The binder covers a surface of the Bacillus Rhs core protein made up of an exposed strand edge, the loops on either side of it and the neighbouring helices. The structures and outcomes reported here are computed from a structural model and remain plausible predictions, untested by experiment.

Target sequence: MDFRKVNIQTNKIGETLATRKEIRAYKKEWGELGIKVNIDKKGAILPANVEAAFDFVNGNIFLKKKPSVINMHHEGFHAEQWLDIGKEQYVNLSRLEREEYVFEQVIKNKHLFDKASIDHSIDYIERLRLKYK

Starting minibinder, 72 residues: MSPELREIIREVRELFAETEPGSPEWREGYQRLIERYQSSPHFLQMQLLVHKLVDELGALEAGSETDVDVLQ

A model of the two together, with the target as the first chain:
């Protein structure tokens, strides 16, 4: 059986979507670290304007159906920080401080992301800086 | 809608109706909701509703008043 090249799919702003195999690996990897990953397959959990969320009471990641690679890493960086510094210290950071950490990680790992994803991350952090200044 | 989710929505709306967002009374009330519902399959929806209501009221000055990081 020949392996066929997987077609790269993007969302409407050009961000690469995660494959089903990537999503399964992501869930397994985070699950082994005690972080539950929840995919909102039915669209019943996350509102239309929310792409993902990190619940830092329980250490749980929530993603939309067909998440982008950048969305998965974005939530993963939140979970990484939460595990690294602990829940108590994480809660004491401001929303902006936590999102700045994630942006720093995105830039440090920019080789993992397409240009649209990087551009979107820059726009996102700039908007948050204005909102929480 | 499940009966539990309906009850959660009612309790969240009561919290915002009966206490001033950000006040000590509000914070205590919200902490009790967290303790009651943190193991519920509807807990995220509770957190998202609270985040939405806090954001709509402009009460996010104390950015640590919510317990969920939302990617929009």
């Amino acid at each position: 059986m020949d392996f066929r090249k997987v077609n790269i799919q993007t969302n409407k702003i050009g961000e690469t979507l995660a494959t089903r195999k990537e999503i399964r690996a992501y869930k397994k990897e985070w699950g082994e670290l005690g972080i539950k990953v929840n995919i909102d397959k039915k669209g019943a959990i996350l509102p239309a304007n929310v792409e993902a969320a990190f619940d830092f009471v329980n250490g749980n990641i929530f993603l939309k159906k067909k998440p982008s690679v950048i969305n998965m890493h974005h939530e993963g960086f939140h979970a990484e920080q939460w595990l690294d510094i602990g829940k108590e210290q994480y809660v004491n950071l401001s929303r902006l401080e936590r999102e700045e950490y994630v942006f720093e990680q995105v830039i440090k790992n920019k080789h993992l992301f397409d240009k649209a994803s990087i551009d979107h991350s820059i726009d996102y952090i700039e908007r948050l800086r204005l909102k929480y200044k | 809608m499940s009966p539990e989710l309906r009850e959660i929505i009612r309790e969240v709306r009561e919290l915002f109706a009966e206490t001033e967002p950000g006040s000590p009374e509000w914070r205590e009330g919200y902490q009790r909701l967290i303790e009651r519902y943190q193991s519920s399959p509807h807990f995220l929806q509770m957190q998202l509703l609270v985040h939405k209501l806090v954001d709509e009221l402009g009460a996010l000055e104390a950015g640590s008043e919510t317990d969920v990081d939302v990617l929009q």

The first candidate combines D67F and D69H and is a far poorer predicted binder than the start, which remains the incumbent. Binder Asp67 pairs its backbone with target Phe56, while binder Asp69 forms salt bridges with target Arg95 and Arg98 and a hydrogen bond with Tyr90. The candidate cannot be placed reliably on the target. Loss of the salt bridges may contribute, but the two replacements cannot be separated.

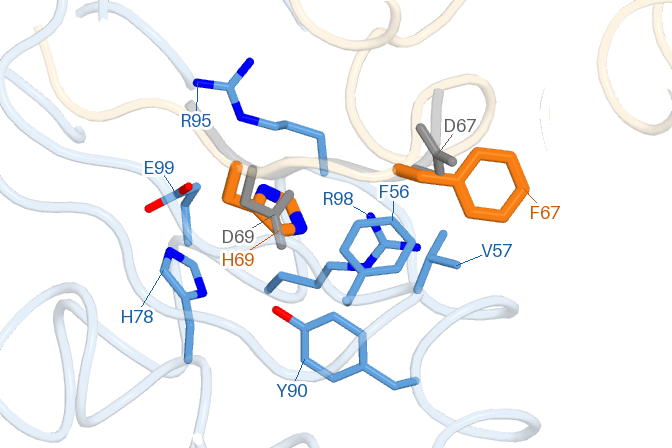
D67F and D69H, with old side chains in gray, new ones in orange and target residues, including Phe56, Arg95 and Arg98, in blue. Only one of the repeated predictions is pictured each time, with dashes for its possible hydrogen bonds; the description keeps to bonds found in a majority of the models.

Q38R is predicted to improve binding greatly and is carried forward. In a binder loop, Gln38 rests against target Val57 and bonds to Asn58 through its own backbone. Arginine keeps both contacts and adds hydrogen bonds to Asn58 and the Val57 backbone. In this setting, the added bonds may outweigh the nearby positive charge of target Lys87 and losses elsewhere, including the salt bridge to target Arg95.

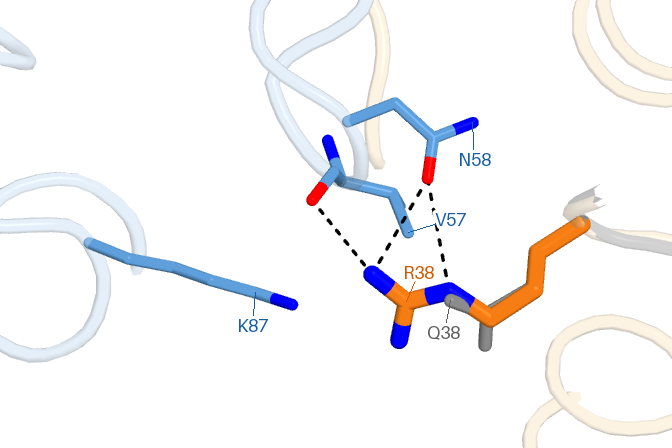
Q38R beside target Val57, Asn58 and Lys87.

Together, R38K and D55E are predicted to impair binding severely. In the incumbent, binder Arg38 bonds to target Val57 and Asn58, and binder Asp55, in the third helix, forms a salt bridge with target Lys131. Both replacements conserve charge, yet no dependable complex emerges, leaving the cause unresolved.

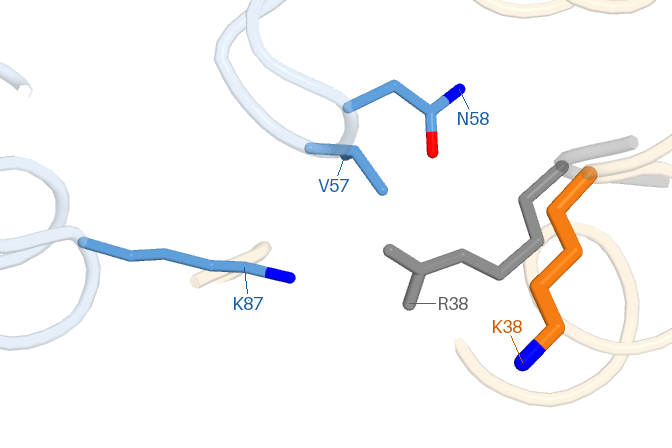
R38K, laid onto the incumbent's pose, near target Val57, Asn58 and Lys87.

D69F gives a poorer predicted binder. Asp69, in the binder's strand, pairs its backbone with target Phe54 and directs its carboxylate to Tyr90 and Arg98. Phenylalanine cannot make those side-chain bonds, and in a shifted pose it pairs with target Glu51 and Ala52 and lies against Asn71, His74, His120 and Tyr124. The original polar site appears ill suited to an aromatic ring.

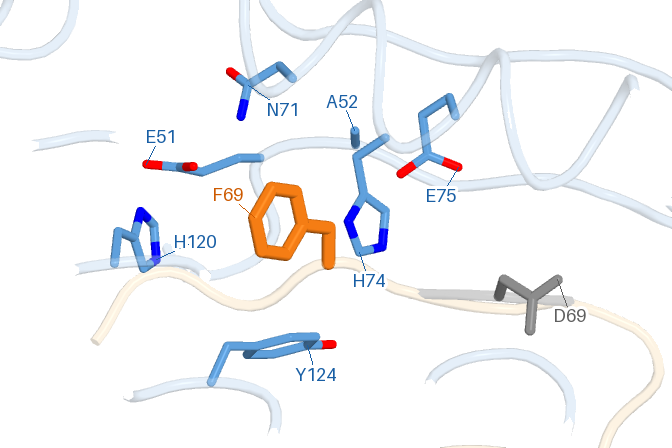
D69F near target Ala52, His74 and Tyr124, with the old binder laid onto the new pose.

The replacement L71Q is predicted to impair binding. Leu71, further along the binder's strand, sits against target Ala52, Asn71, His74 and Tyr124. Glutamine preserves the backbone pairing with target Glu51 and Ala52 but gives up the packing against Asn71 and Tyr124, suggesting that a polar amide fills this pocket less well.

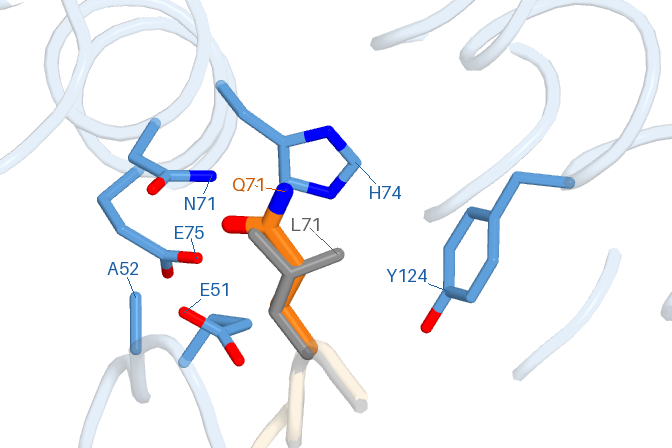
L71Q among target Ala52, Asn71, His74 and Tyr124.

With D69Y, the candidate is a far poorer predicted binder. Like phenylalanine, tyrosine leaves target Tyr90 and Arg98 for the pocket around His74 and Tyr124. As the pose shifts, binder Gln47 loses its hydrogen bond to target Asp55, and binder Asp67 its pairing with target Phe56. A hydroxyl on the ring seems to be no substitute for the carboxylate.

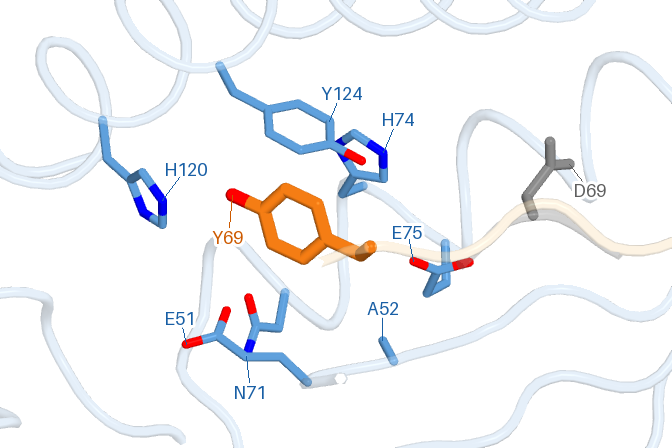
D69Y near target Glu51, His74 and Tyr124, with the old binder laid onto the new pose.

E61D leaves predicted binding about the same, and the incumbent stays. Glu61, in the binder's fourth helix, only grazes target Tyr132, and the shorter aspartate makes no lasting contact. Neither acid appears to contribute much to the interface.

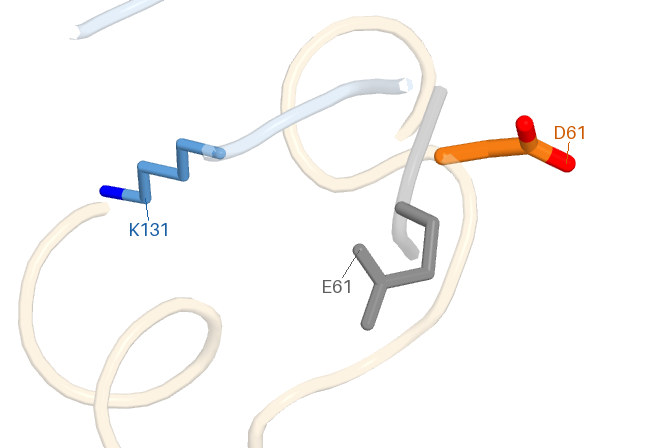
E61D with target Lys131.

The L71V candidate is a poorer predicted binder. Valine keeps the backbone pairing and touches target Glu51, Ala52 and His74, but loses leucine's contacts with target Asn71 and Tyr124. Gains elsewhere, including a restored salt bridge to target Arg95, do not compensate. Since glutamine loses the same packing, the pocket probably requires both reach and nonpolar character.

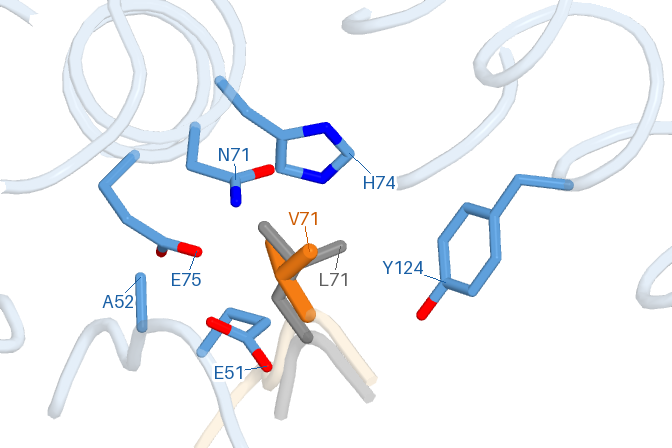
L71V among target Ala52, Asn71, His74 and Tyr124.

Q45I is predicted to impair binding greatly. Gln45, in the binder's third helix, donates a hydrogen bond to the backbone of target Ala44. An isoleucine side chain cannot do this, which may explain the result, although the modelled complex is too uncertain to show its contacts.

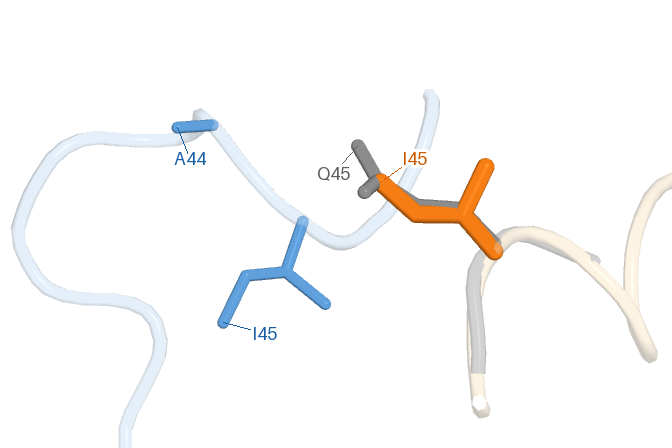
Q45I, laid onto the incumbent's pose, beside target Ala44 and Ile45.

At the same position, Q45E yields a much poorer predicted binder. The pose shifts, and glutamate merely brushes target Ala44. It has nearly the shape of glutamine but cannot donate a hydrogen bond to a backbone carbonyl. Both replacements of binder Gln45 thus point to a need for the donor.

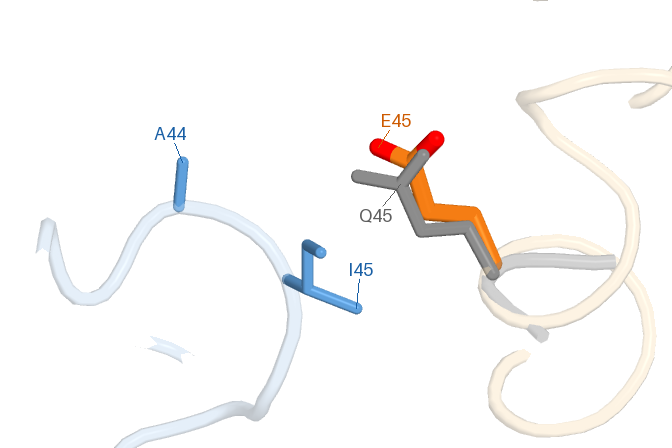
Q45E beside target Ala44 and Ile45.

Combining L44F with L71I is predicted to impair binding sharply. Binder Leu44, in the third helix, nestles against target Ile45 and Phe62, while binder Leu71 fills the pocket by target His74 and Tyr124. The candidate has no trustworthy bound arrangement. The larger ring, the altered branching or both could disturb these fits.

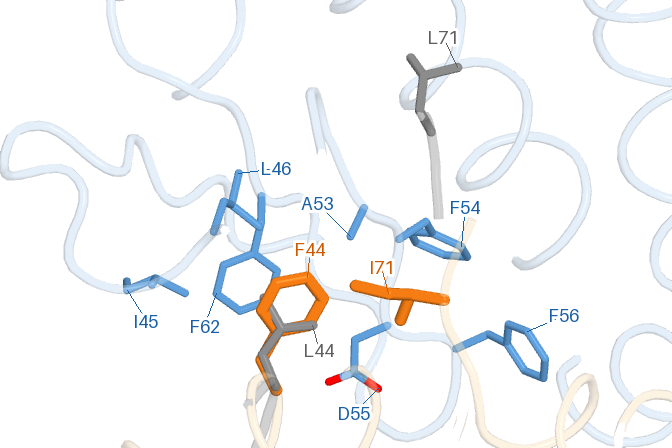
L44F and L71I, laid onto the incumbent's pose, with target Ile45, Ala53 and Phe62.

D67G produces a far better predicted binder and joins Q38R in the incumbent. Glycine keeps this binder loop's backbone bond to target Phe56 while giving up aspartate's contact with Val57. Elsewhere, binder Leu60 gains packing against target Lys131 and Tyr132, and binder Ser64 against target Ser94. Glycine's backbone freedom may let the fourth helix settle closer without disrupting the strand pairing.

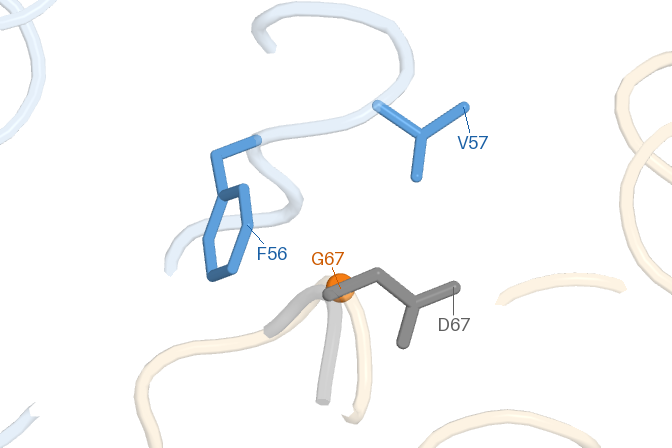
D67G beside target Phe56 and Val57.

On its own, D55E makes no appreciable difference to predicted binding and is not retained. Either acid at binder position 55 forms the salt bridge with target Lys131, whose flexible side chain presumably accommodates the extra length.

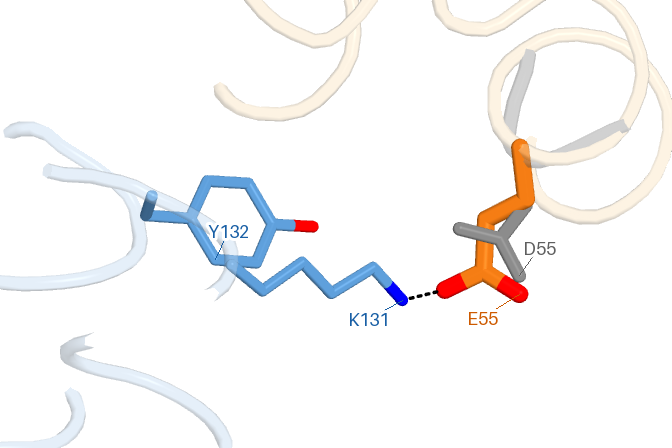
D55E near target Lys131 and Tyr132.

Pairing E11K with D55E gives a predicted binder on a par with the incumbent, which stays. Position 11, in the binder's first helix, has no persistent target contact with either charge. Binder Glu55 keeps the salt bridge to target Lys131 and also leans against it, without evident benefit.

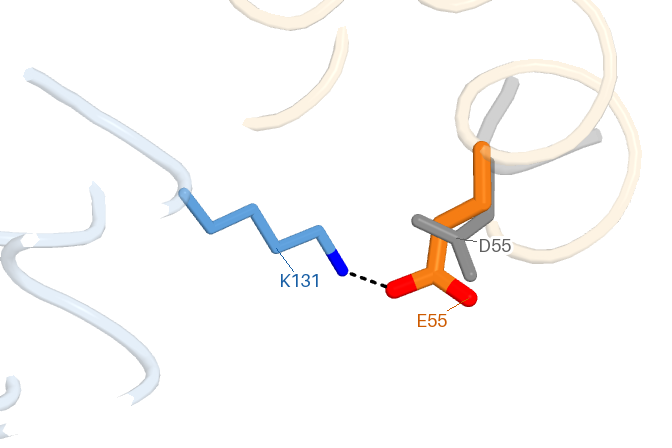
D55E with target Lys131.

The reversion R38Q leaves predicted binding essentially unchanged, so arginine is retained. Glutamine loses the bond to the target Val57 backbone, but here it bonds to Asn58 through both side chain and backbone and places no like charge near Lys87. Arginine's earlier advantage therefore seems to depend on the rest of the binder, which now includes Gly67.

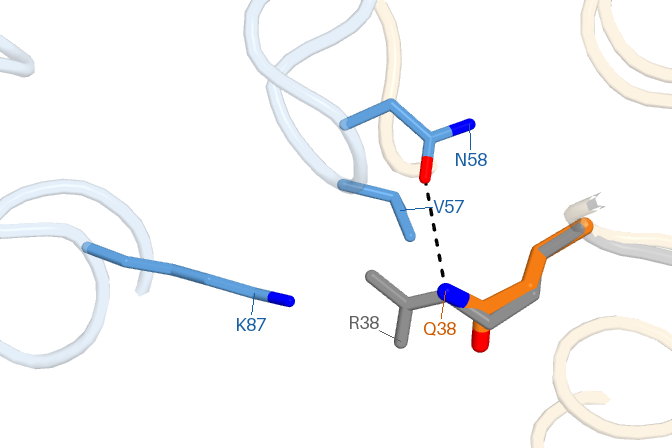
R38Q beside target Val57, Asn58 and Lys87.

The candidate carrying V50A and G63I is a better predicted binder and becomes the incumbent. Binder position 50 makes no sustained target contact before or after. In the fourth helix, Ile63 reaches target Arg95 and Tyr132, which glycine did not, and binder His51 gains a hydrogen bond to the same arginine. The new packing is a plausible cause, but neither replacement is tested alone.

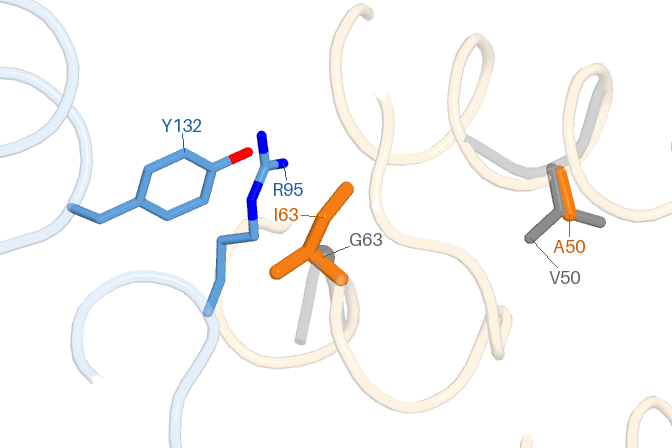
G63I and V50A with target Arg95 and Tyr132.

R38K with H51F has little net effect on predicted binding, and neither is kept. Binder Lys38 retains only the backbone bond to target Asn58, while binder Phe51 exchanges histidine's hydrogen bond to target Arg95 for packing against it. Both positions may be tolerant, or the effects may cancel.

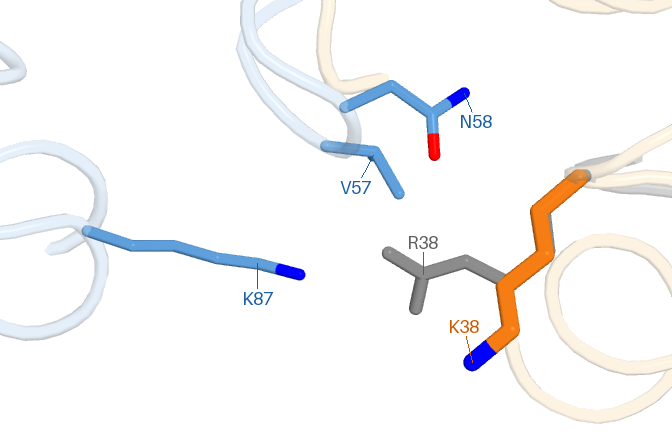
R38K beside target Val57, Asn58 and Lys87.

The best design overall carries Q38R, V50A, G63I and D67G. It is a far better predicted binder than the start, and its interface is modelled with confidence.

Final sequence: MSPELREIIREVRELFAETEPGSPEWREGYQRLIERYRSSPHFLQMQLLAHKLVDELGALEAISETGVDVLQ

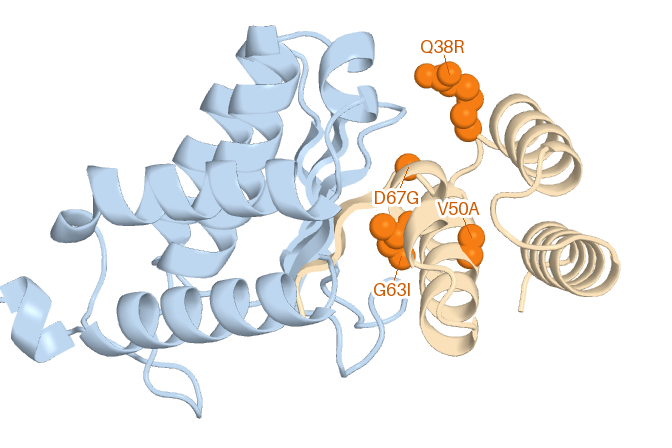
The final complex, with the target in pale blue, the binder in pale orange and side chains that differ from the start as orange spheres.

Against this target, the predictions favor a binder whose backbone pairs with the strand edge from target Glu51 to Phe56. That segment does best with glycine at position 67, aspartate at 69 facing target Tyr90, Arg95 and Arg98, and leucine at 71 reaching target Asn71 and Tyr124. In the third helix, they favor a hydrogen-bond donor, Gln45, for the target Ala44 backbone. The best design also sets nonpolar Leu44 against target Ile45 and Phe62, and Leu60 and Ile63 around target Tyr132, though their separate contributions are untested.

There is more latitude at binder position 55, where either acid serves, and at 38, where glutamine matches arginine once Gly67 is present. The predictions argue against aromatic rings at binder position 69, shorter or polar side chains at 71 and loss of the donor at 45, and they call for caution with paired replacements at the interface, even when each looks conservative.